The site poses a mixed chemical problem: a binder must cover exposed nonpolar side chains and a proline while accommodating the lysines and arginines around them. The target is an HTH LytTR-type domain-containing protein from Eubacteriales, and the binder is a 70-residue helical miniprotein. All structures and effects on binding here are computed, and none has been tested experimentally.

Target: MKIFVKDKMNLSETEVEIRCKERDTEVEAVLEAVKSVSYTLLGEKENGDKEPVRISRVLYFEAVDRNVFAYTTDNFYRVKRTLYDLEDYLTEKHFVRISKSTIVNLKAVKSVAPEDGRRLKLLLRNGEWIVVSRNYVSDFKTGIGMKEAK

Starting binder: GLIEEMEKTIKEFAKVADLTEEQYQKLLRLLNNGEYEKALFNMIMFDEGETDEKFELLDEFDKLIKEIRQ

In silico complex, binder last:
């Protein structure tokens, strides 16, 4: 598969064109990957404003009291979803539950290190460390292992 | 030196975690290439049963990485 990127300064939005002889399973997988970059959730900012948040920009989701927050590099947003509902929505989008209160974007993980109590700690691309609870280590390893294998 | 200590830790981990020869040789190749963080990641991924002994070896290796990176 050949990949080309051409800069055009007068575009109002990024365009993707797939050229293929036939729309086979490989092409469909590429199309789905492209679409998944655009998946969003409605996020509420601290000032009450609401905007769509691209899930690809979310580093992790965290449940605090009765609220769920999505954290990006620059902002945090309240989302009206439970972690349970988010797990279903984020299926096969490289997110994994790492504790009772946290779902991490596997693509945001820069490194993995051991932590006390048979836990792991994850360095995220924003420099933050977060912990994988003991009971979630196996699920995390399955998820990150599949990402690295691809 | 520190590289020798890292190698000893990998050898002990390979024994305790019952790694295959292929897995062990991969860790040694990563160590010899200076890819210490990748070696740690692979040790974590190869560990199929989380025990205190295995985590102590992982922690020891992580500490050696920090020392050599100073």
């Amino acid at each position: 598969m050949k990949i080309f990127v051409k800069d055009k300064m007068n575009l109002s939005e990024t365009e993707v064109e797939i050229r293929c002889k036939e729309r086979d399973t490989e092409v469909e997988a590429v199309l789905e990957a492209v679409k998944s970059v655009s998946y969003t959730l409605l996020g509420e900012k601290e000032n009450g404003d609401k905007e769509p948040v691209r899930i690809s920009r979310v580093l992790y989701f965290e449940a605090v009291d009765r609220n769920v927050f999505a954290y990006t590099t620059d902002n945090f947003y309240r989302v009206k979803r439970t972690l349970y509902d988010l797990e279903d929505y984020l299926t096969e989008k490289h997110f994994v539950r790492i504790s009772k209160s946290t779902i991490v974007n596997l693509k945001a993980v820069k490194s993995v290190a051991p932590e006390d109590g048979r836990r792991l700690k994850l360095l995220l691309r924003n420099g933050e460390w977060i912990v994988v609870s003991r009971n979630y280590v196996s699920d995390f390893k399955t998820g990150i292992g599949m990402k690295e294998a691809k | 030196g520190l590289i020798e200590e890292m190698e000893k830790t990998i050898k002990e981990f390979a024994k305790v975690a019952d790694l295959t020869e292929e897995q062990y040789q991969k860790l040694l190749r990563l160590l010899n290439n200076g890819e210490y963080e990748k070696a740690l990641f692979n040790m974590i991924m190869f560990d199929e049963g989380e025990t205190d002994e295995k985590f102590e070896l992982l922690d020891e290796f992580d500490k050696l990485i920090k020392e050599i990176r100073q």

Each variant changes the binder and is compared with the template, the best design so far.

## Positions 15, 32 and 59

What follows from K to E at position 15, N to D at 32 and D to S at 59? Predicted affinity is higher, and this variant becomes the template. Positions 15 and 32 make no lasting target contact, and 59 only grazes the target's P114 before and after, so the contacts leave the gain unexplained.

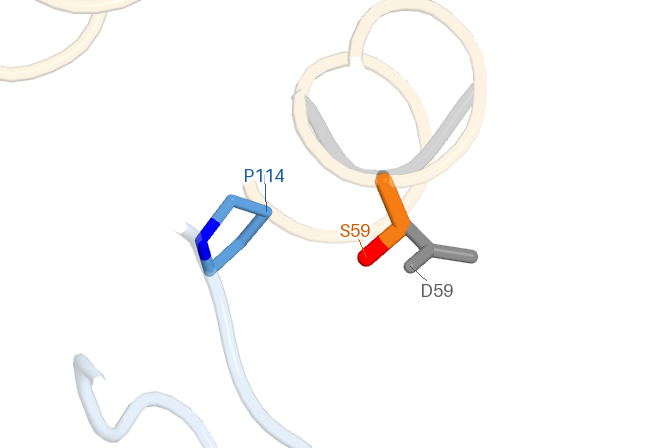
D to S at position 59 beside P114, with the old side chain gray, the new one orange and the target blue. Throughout, dashed lines are the polar contacts of just the one model drawn; only those that persist from model to model count as bonds in the text.

## Position 62

How does D to Y at position 62 fare? Predicted affinity is higher, and the change is kept. In helix 4, D62 rests on the target's P114, whereas Y62 also covers A113 and K121, probably burying more nonpolar surface. The binder's K66 also no longer sits near the like-charged K121.

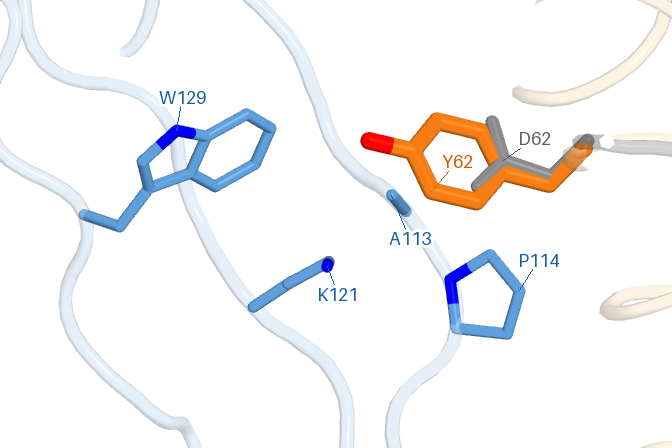
D to Y at position 62, with the target's A113, P114, K121 and W129.

## Positions 44, 50 and 55

What about I to E at position 44, E to W at 50 and F to Y at 55? Predicted affinity is far lower, with no reliable binding pose. The template's I44, in helix 3, lies against the target's V112, A113 and L120. Burying a charge there is plausibly costly, though the changes cannot be separated.

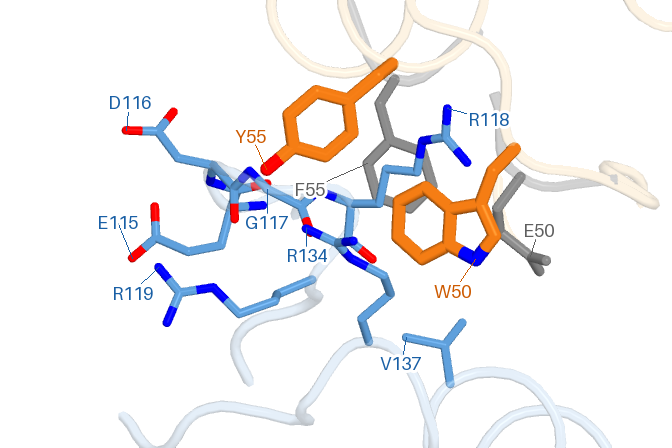
F to Y at 55 and E to W at 50, overlaid on the template's pose near the target's R118, R119 and V137.

## Positions 44, 45 and 51

What comes of I to V at position 44, M to V at 45 and T to P at 51? Predicted affinity is much lower. V44 loses the target's A113 and L120, and V45 only skims I144 and G145, where M45 packed against K141 and I144. The binder's E50 loses its bonds to R118 and K141, although D47 gains a salt bridge to K141. Shorter side chains probably underfill the interface, and proline may alter the loop.

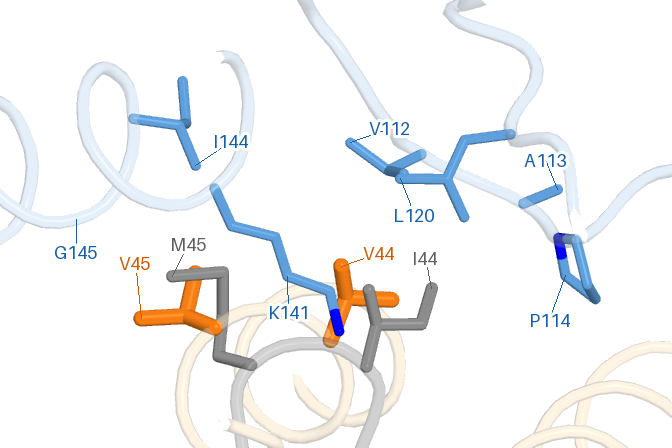
I to V at 44 and M to V at 45, near the target's V112, L120, K141 and I144.

## Positions 41, 52 and 55

And F to I at position 41, D to E at 52 and F to E at 55? The variant has far lower predicted affinity and cannot be placed with confidence. It removes the ring at 41 from the target's V112, I144 and E148, and the ring at 55 from R118, R119 and L120. Lost packing seems likelier to matter than lengthening the acid that pairs with R118.

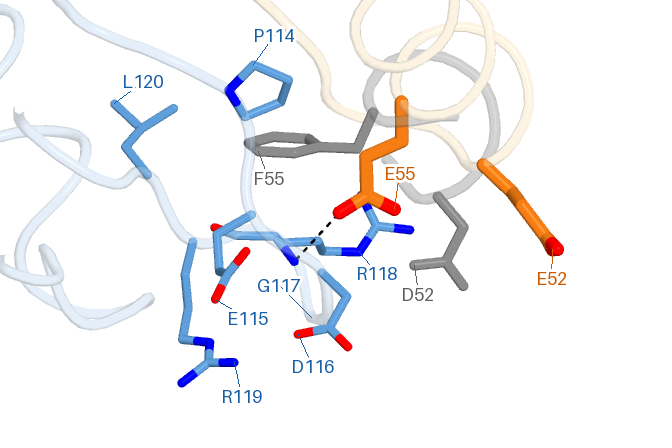
F to E at 55 and D to E at 52, near the target's R118, R119 and L120.

## Positions 40, 44 and 47

What do L to K at position 40, I to S at 44 and D to S at 47 do? Predicted affinity is far lower. The binder shifts pose, with K40 and S44 meeting the target's E46 and S47 making no lasting contact. Polar replacements for L40, which covered P114, and I44 probably suit the original patch poorly.

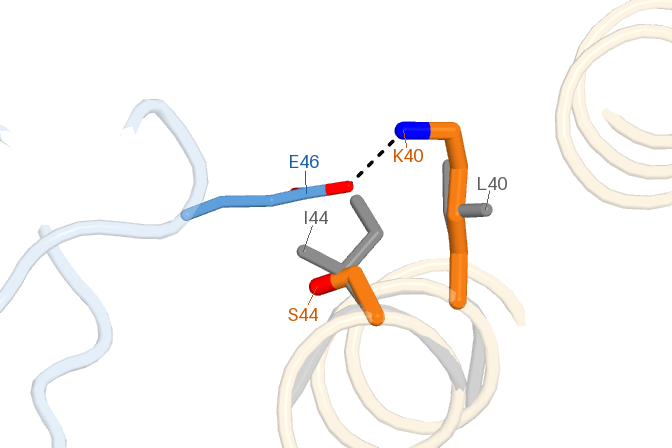
I to S at 44 and L to K at 40 by the target's E46, with the template overlaid on the new pose.

## Positions 44, 47 and 55

How about I to V at position 44, D to N at 47 and F to L at 55? Predicted affinity is much lower, and the pose is uncertain. Shrinking the binder's I44 and F55 may leave the target's L120 poorly covered. The loop's D47 bonds to K141 through a backbone hydrogen bond, so the effect of N is unclear.

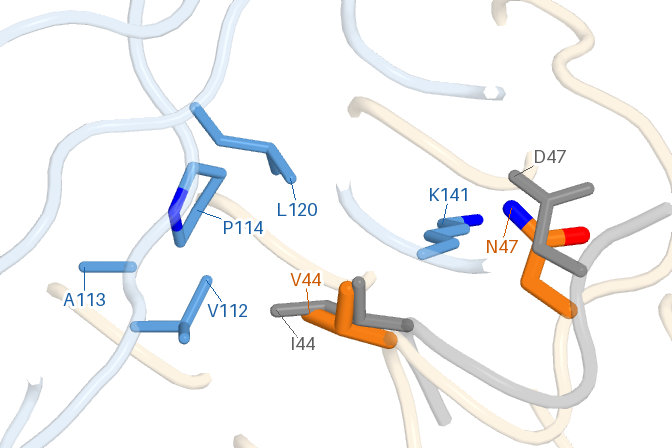
I to V at 44 and D to N at 47, near the target's V112, L120 and K141.

## Positions 47, 55 and 58

What happens with D to Y at position 47, F to M at 55 and L to V at 58? Predicted affinity is lower. Y47 retains the backbone hydrogen bond to the target's K141, and V58 still touches P114. M55 meets P114 and R118 but loses R119 and L120, a possible cause.

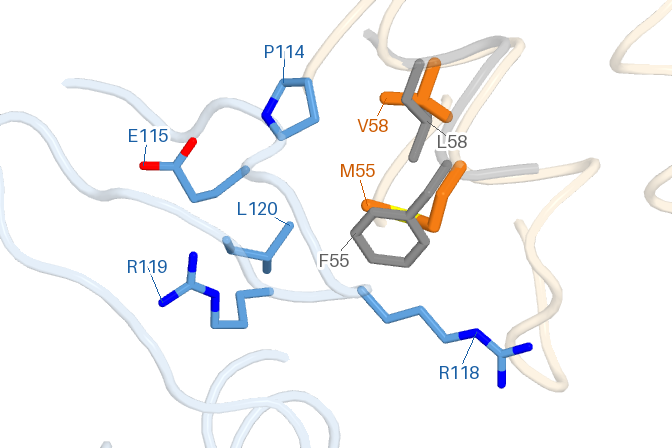
F to M at 55 and L to V at 58, near the target's P114, R118 and L120.

## Positions 45, 47 and 55

What of M to L at position 45, D to N at 47 and F to L at 55? The result is far lower predicted affinity, without a dependable pose. Branched leucine may match neither methionine's reach toward the target's I144 nor phenylalanine's flat face against R118, but neither change is isolated.

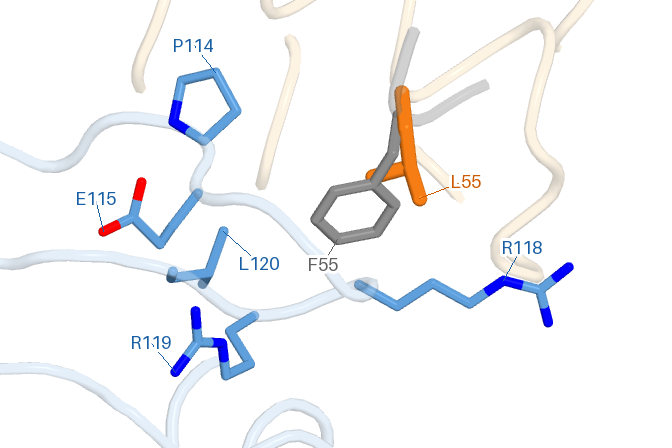
F to L at 55, near the target's P114, R118 and L120.

## Positions 54 and 56

What is the effect of K to T at position 54 and E to D at 56? Predicted affinity is higher, making this the template. Neither helix 4 position holds a target contact before or after, so any benefit is presumably indirect.

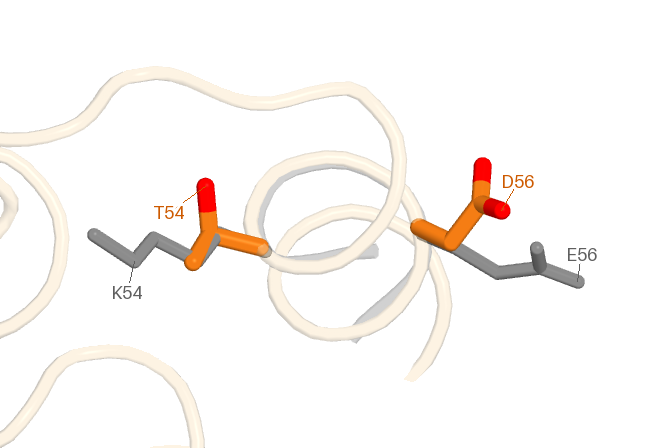
K to T at 54 and E to D at 56, with no target residue close enough to draw.

## Positions 24 and 50

Do Y to F at position 24 and E to G at 50 matter? Predicted affinity is about the same, and the template stays. Position 24 lies off the interface. G50 keeps the backbone hydrogen bond to the target's R118 but loses the salt bridge to K141, suggesting that bridge is dispensable.

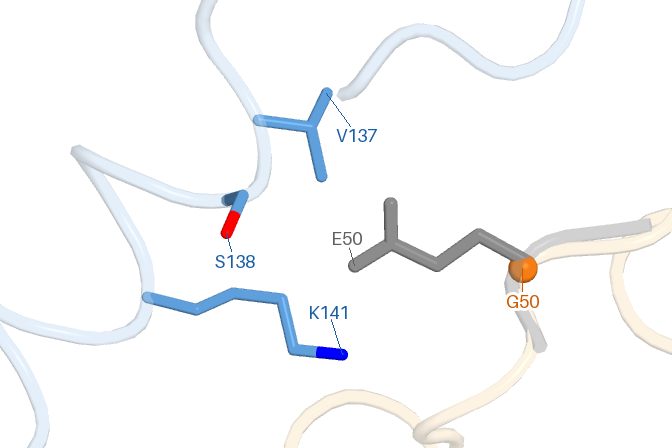
E to G at 50, near the target's V137, S138 and K141.

## Position 55

What does F to W at position 55 bring? Predicted affinity hardly moves, so the template keeps F55. W55 preserves packing against the target's R118 and L120, touches R119, and hydrogen-bonds to the backbone of E115 and R119. These bonds may merely replace bonds to water.

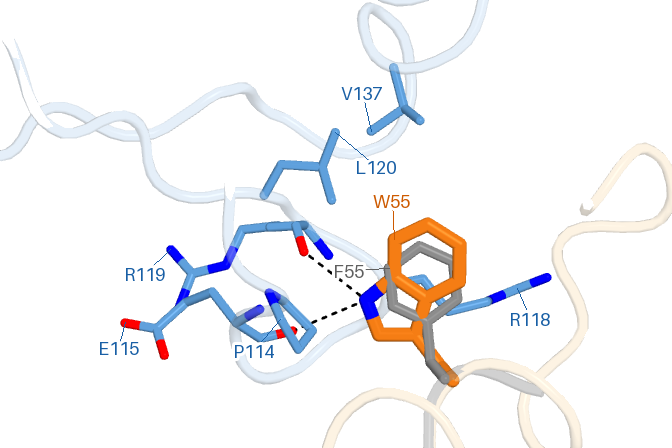
F to W at 55, near the target's E115, R118, R119 and L120.

## Position 50

What about E to K at position 50? Predicted affinity is lower. K50 loses the links to the target's K141 and R118, and the binder's G49 takes over the backbone bond to R118. Since glycine is tolerated, repulsion from these positive residues is a likelier cause than the missing salt bridge.

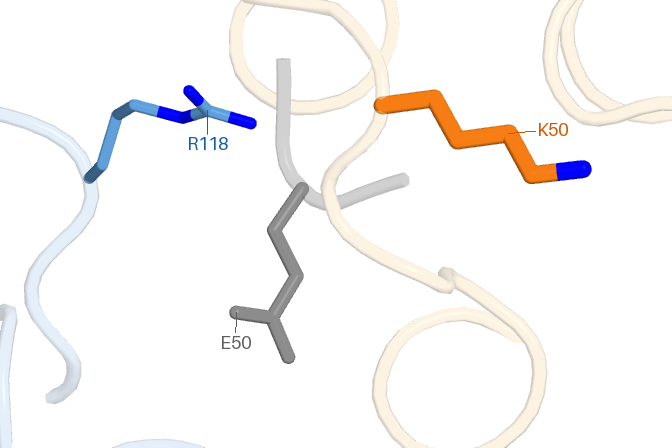
E to K at 50 near the target's R118, with the template overlaid on the new pose.

## Positions 41, 50 and 55

How do F to Y at position 41, E to D at 50 and F to Y at 55 compare? Predicted affinity is essentially unchanged, as is the template. Y41 loses the target's I144 but hydrogen-bonds to E148, while D50 and Y55 keep their predecessors' contacts. Both ring positions apparently accept a hydroxyl.

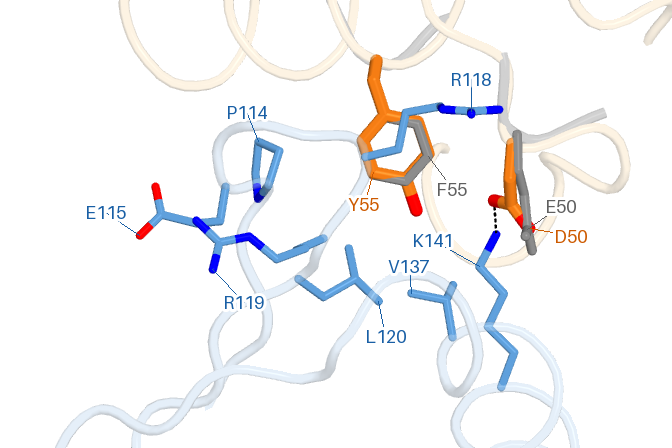
F to Y at 55 and E to D at 50, near the target's R118, L120 and K141.

## Position 50 again

And E to D at position 50 alone? Predicted affinity stays level, and the change is not kept. The shorter acid still pairs with the target's K141, though the backbone bond to R118 disappears.

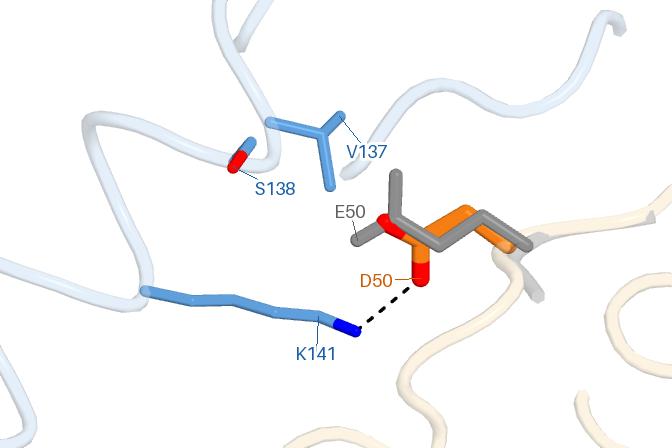
E to D at 50, near the target's V137, S138 and K141.

## Positions 40, 45 and 50

What results from L to V at position 40, M to F at 45 and E to D at 50? Predicted affinity is far lower. V40 only brushes the target's V112 and P114, and F45 meets G145 instead of K141 and I144. D50 keeps the template's contacts and is neutral alone, which points to poorer packing at 40, 45 or both.

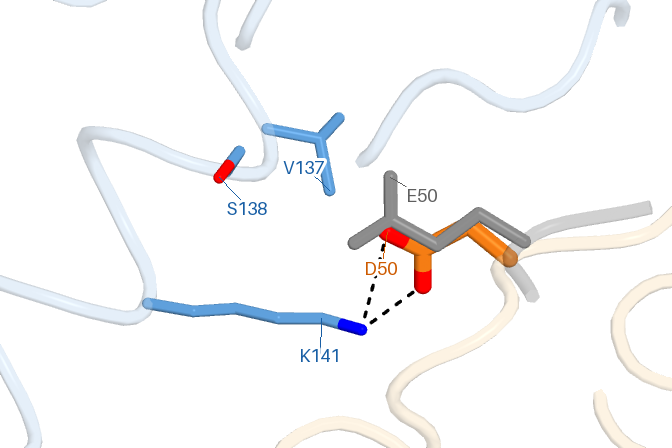
E to D at 50 in this variant, beside the target's V137, S138 and K141.

## Position 52

What does D to Y at position 52 do? Predicted affinity is similar, so the template stands. Y52 exchanges a salt bridge with the target's R118 for packing against G117 and R118, apparently an even trade.

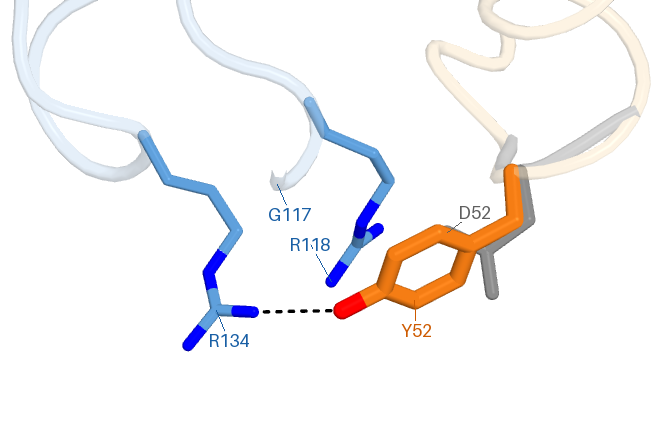
D to Y at 52, near the target's G117, R118 and R134.

## What this target wants

The best design carries E15, D32, T54, D56, S59 and Y62, with a confidently modeled interface and far higher predicted affinity than the start.

Final binder: GLIEEMEKTIKEFAEVADLTEEQYQKLLRLLDNGEYEKALFNMIMFDEGETDETFDLLSEFYKLIKEIRQ

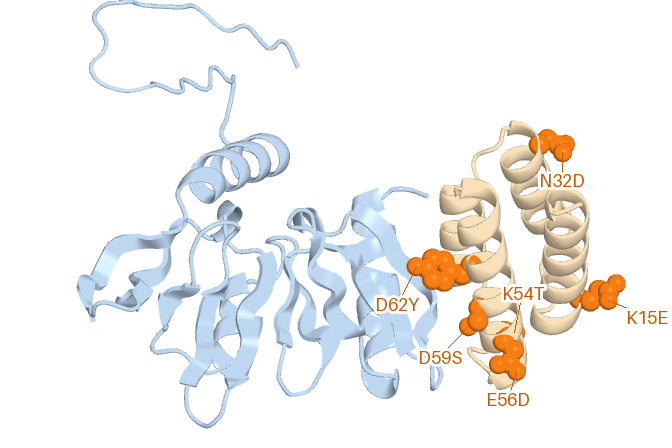
The final complex, with the target pale blue, the binder pale orange and changed side chains as orange spheres.

The predictions favor a well-filled nonpolar center: the binder's L40, I44, M45 and L58 against the target's V112, A113, P114, L120 and I144. They favor aromatic rings at 41 (F or Y) and 55 (F, Y or W), and Y at 62 across A113, P114 and K121, the only gain traced to a single change.

The rim is more forgiving, with E, D or G tolerated at binder position 50 and D or Y at 52. The models argue against lysine at 50, and against shrinking, reshaping or adding charge to the central side chains, although those central changes are only ever tested in combination.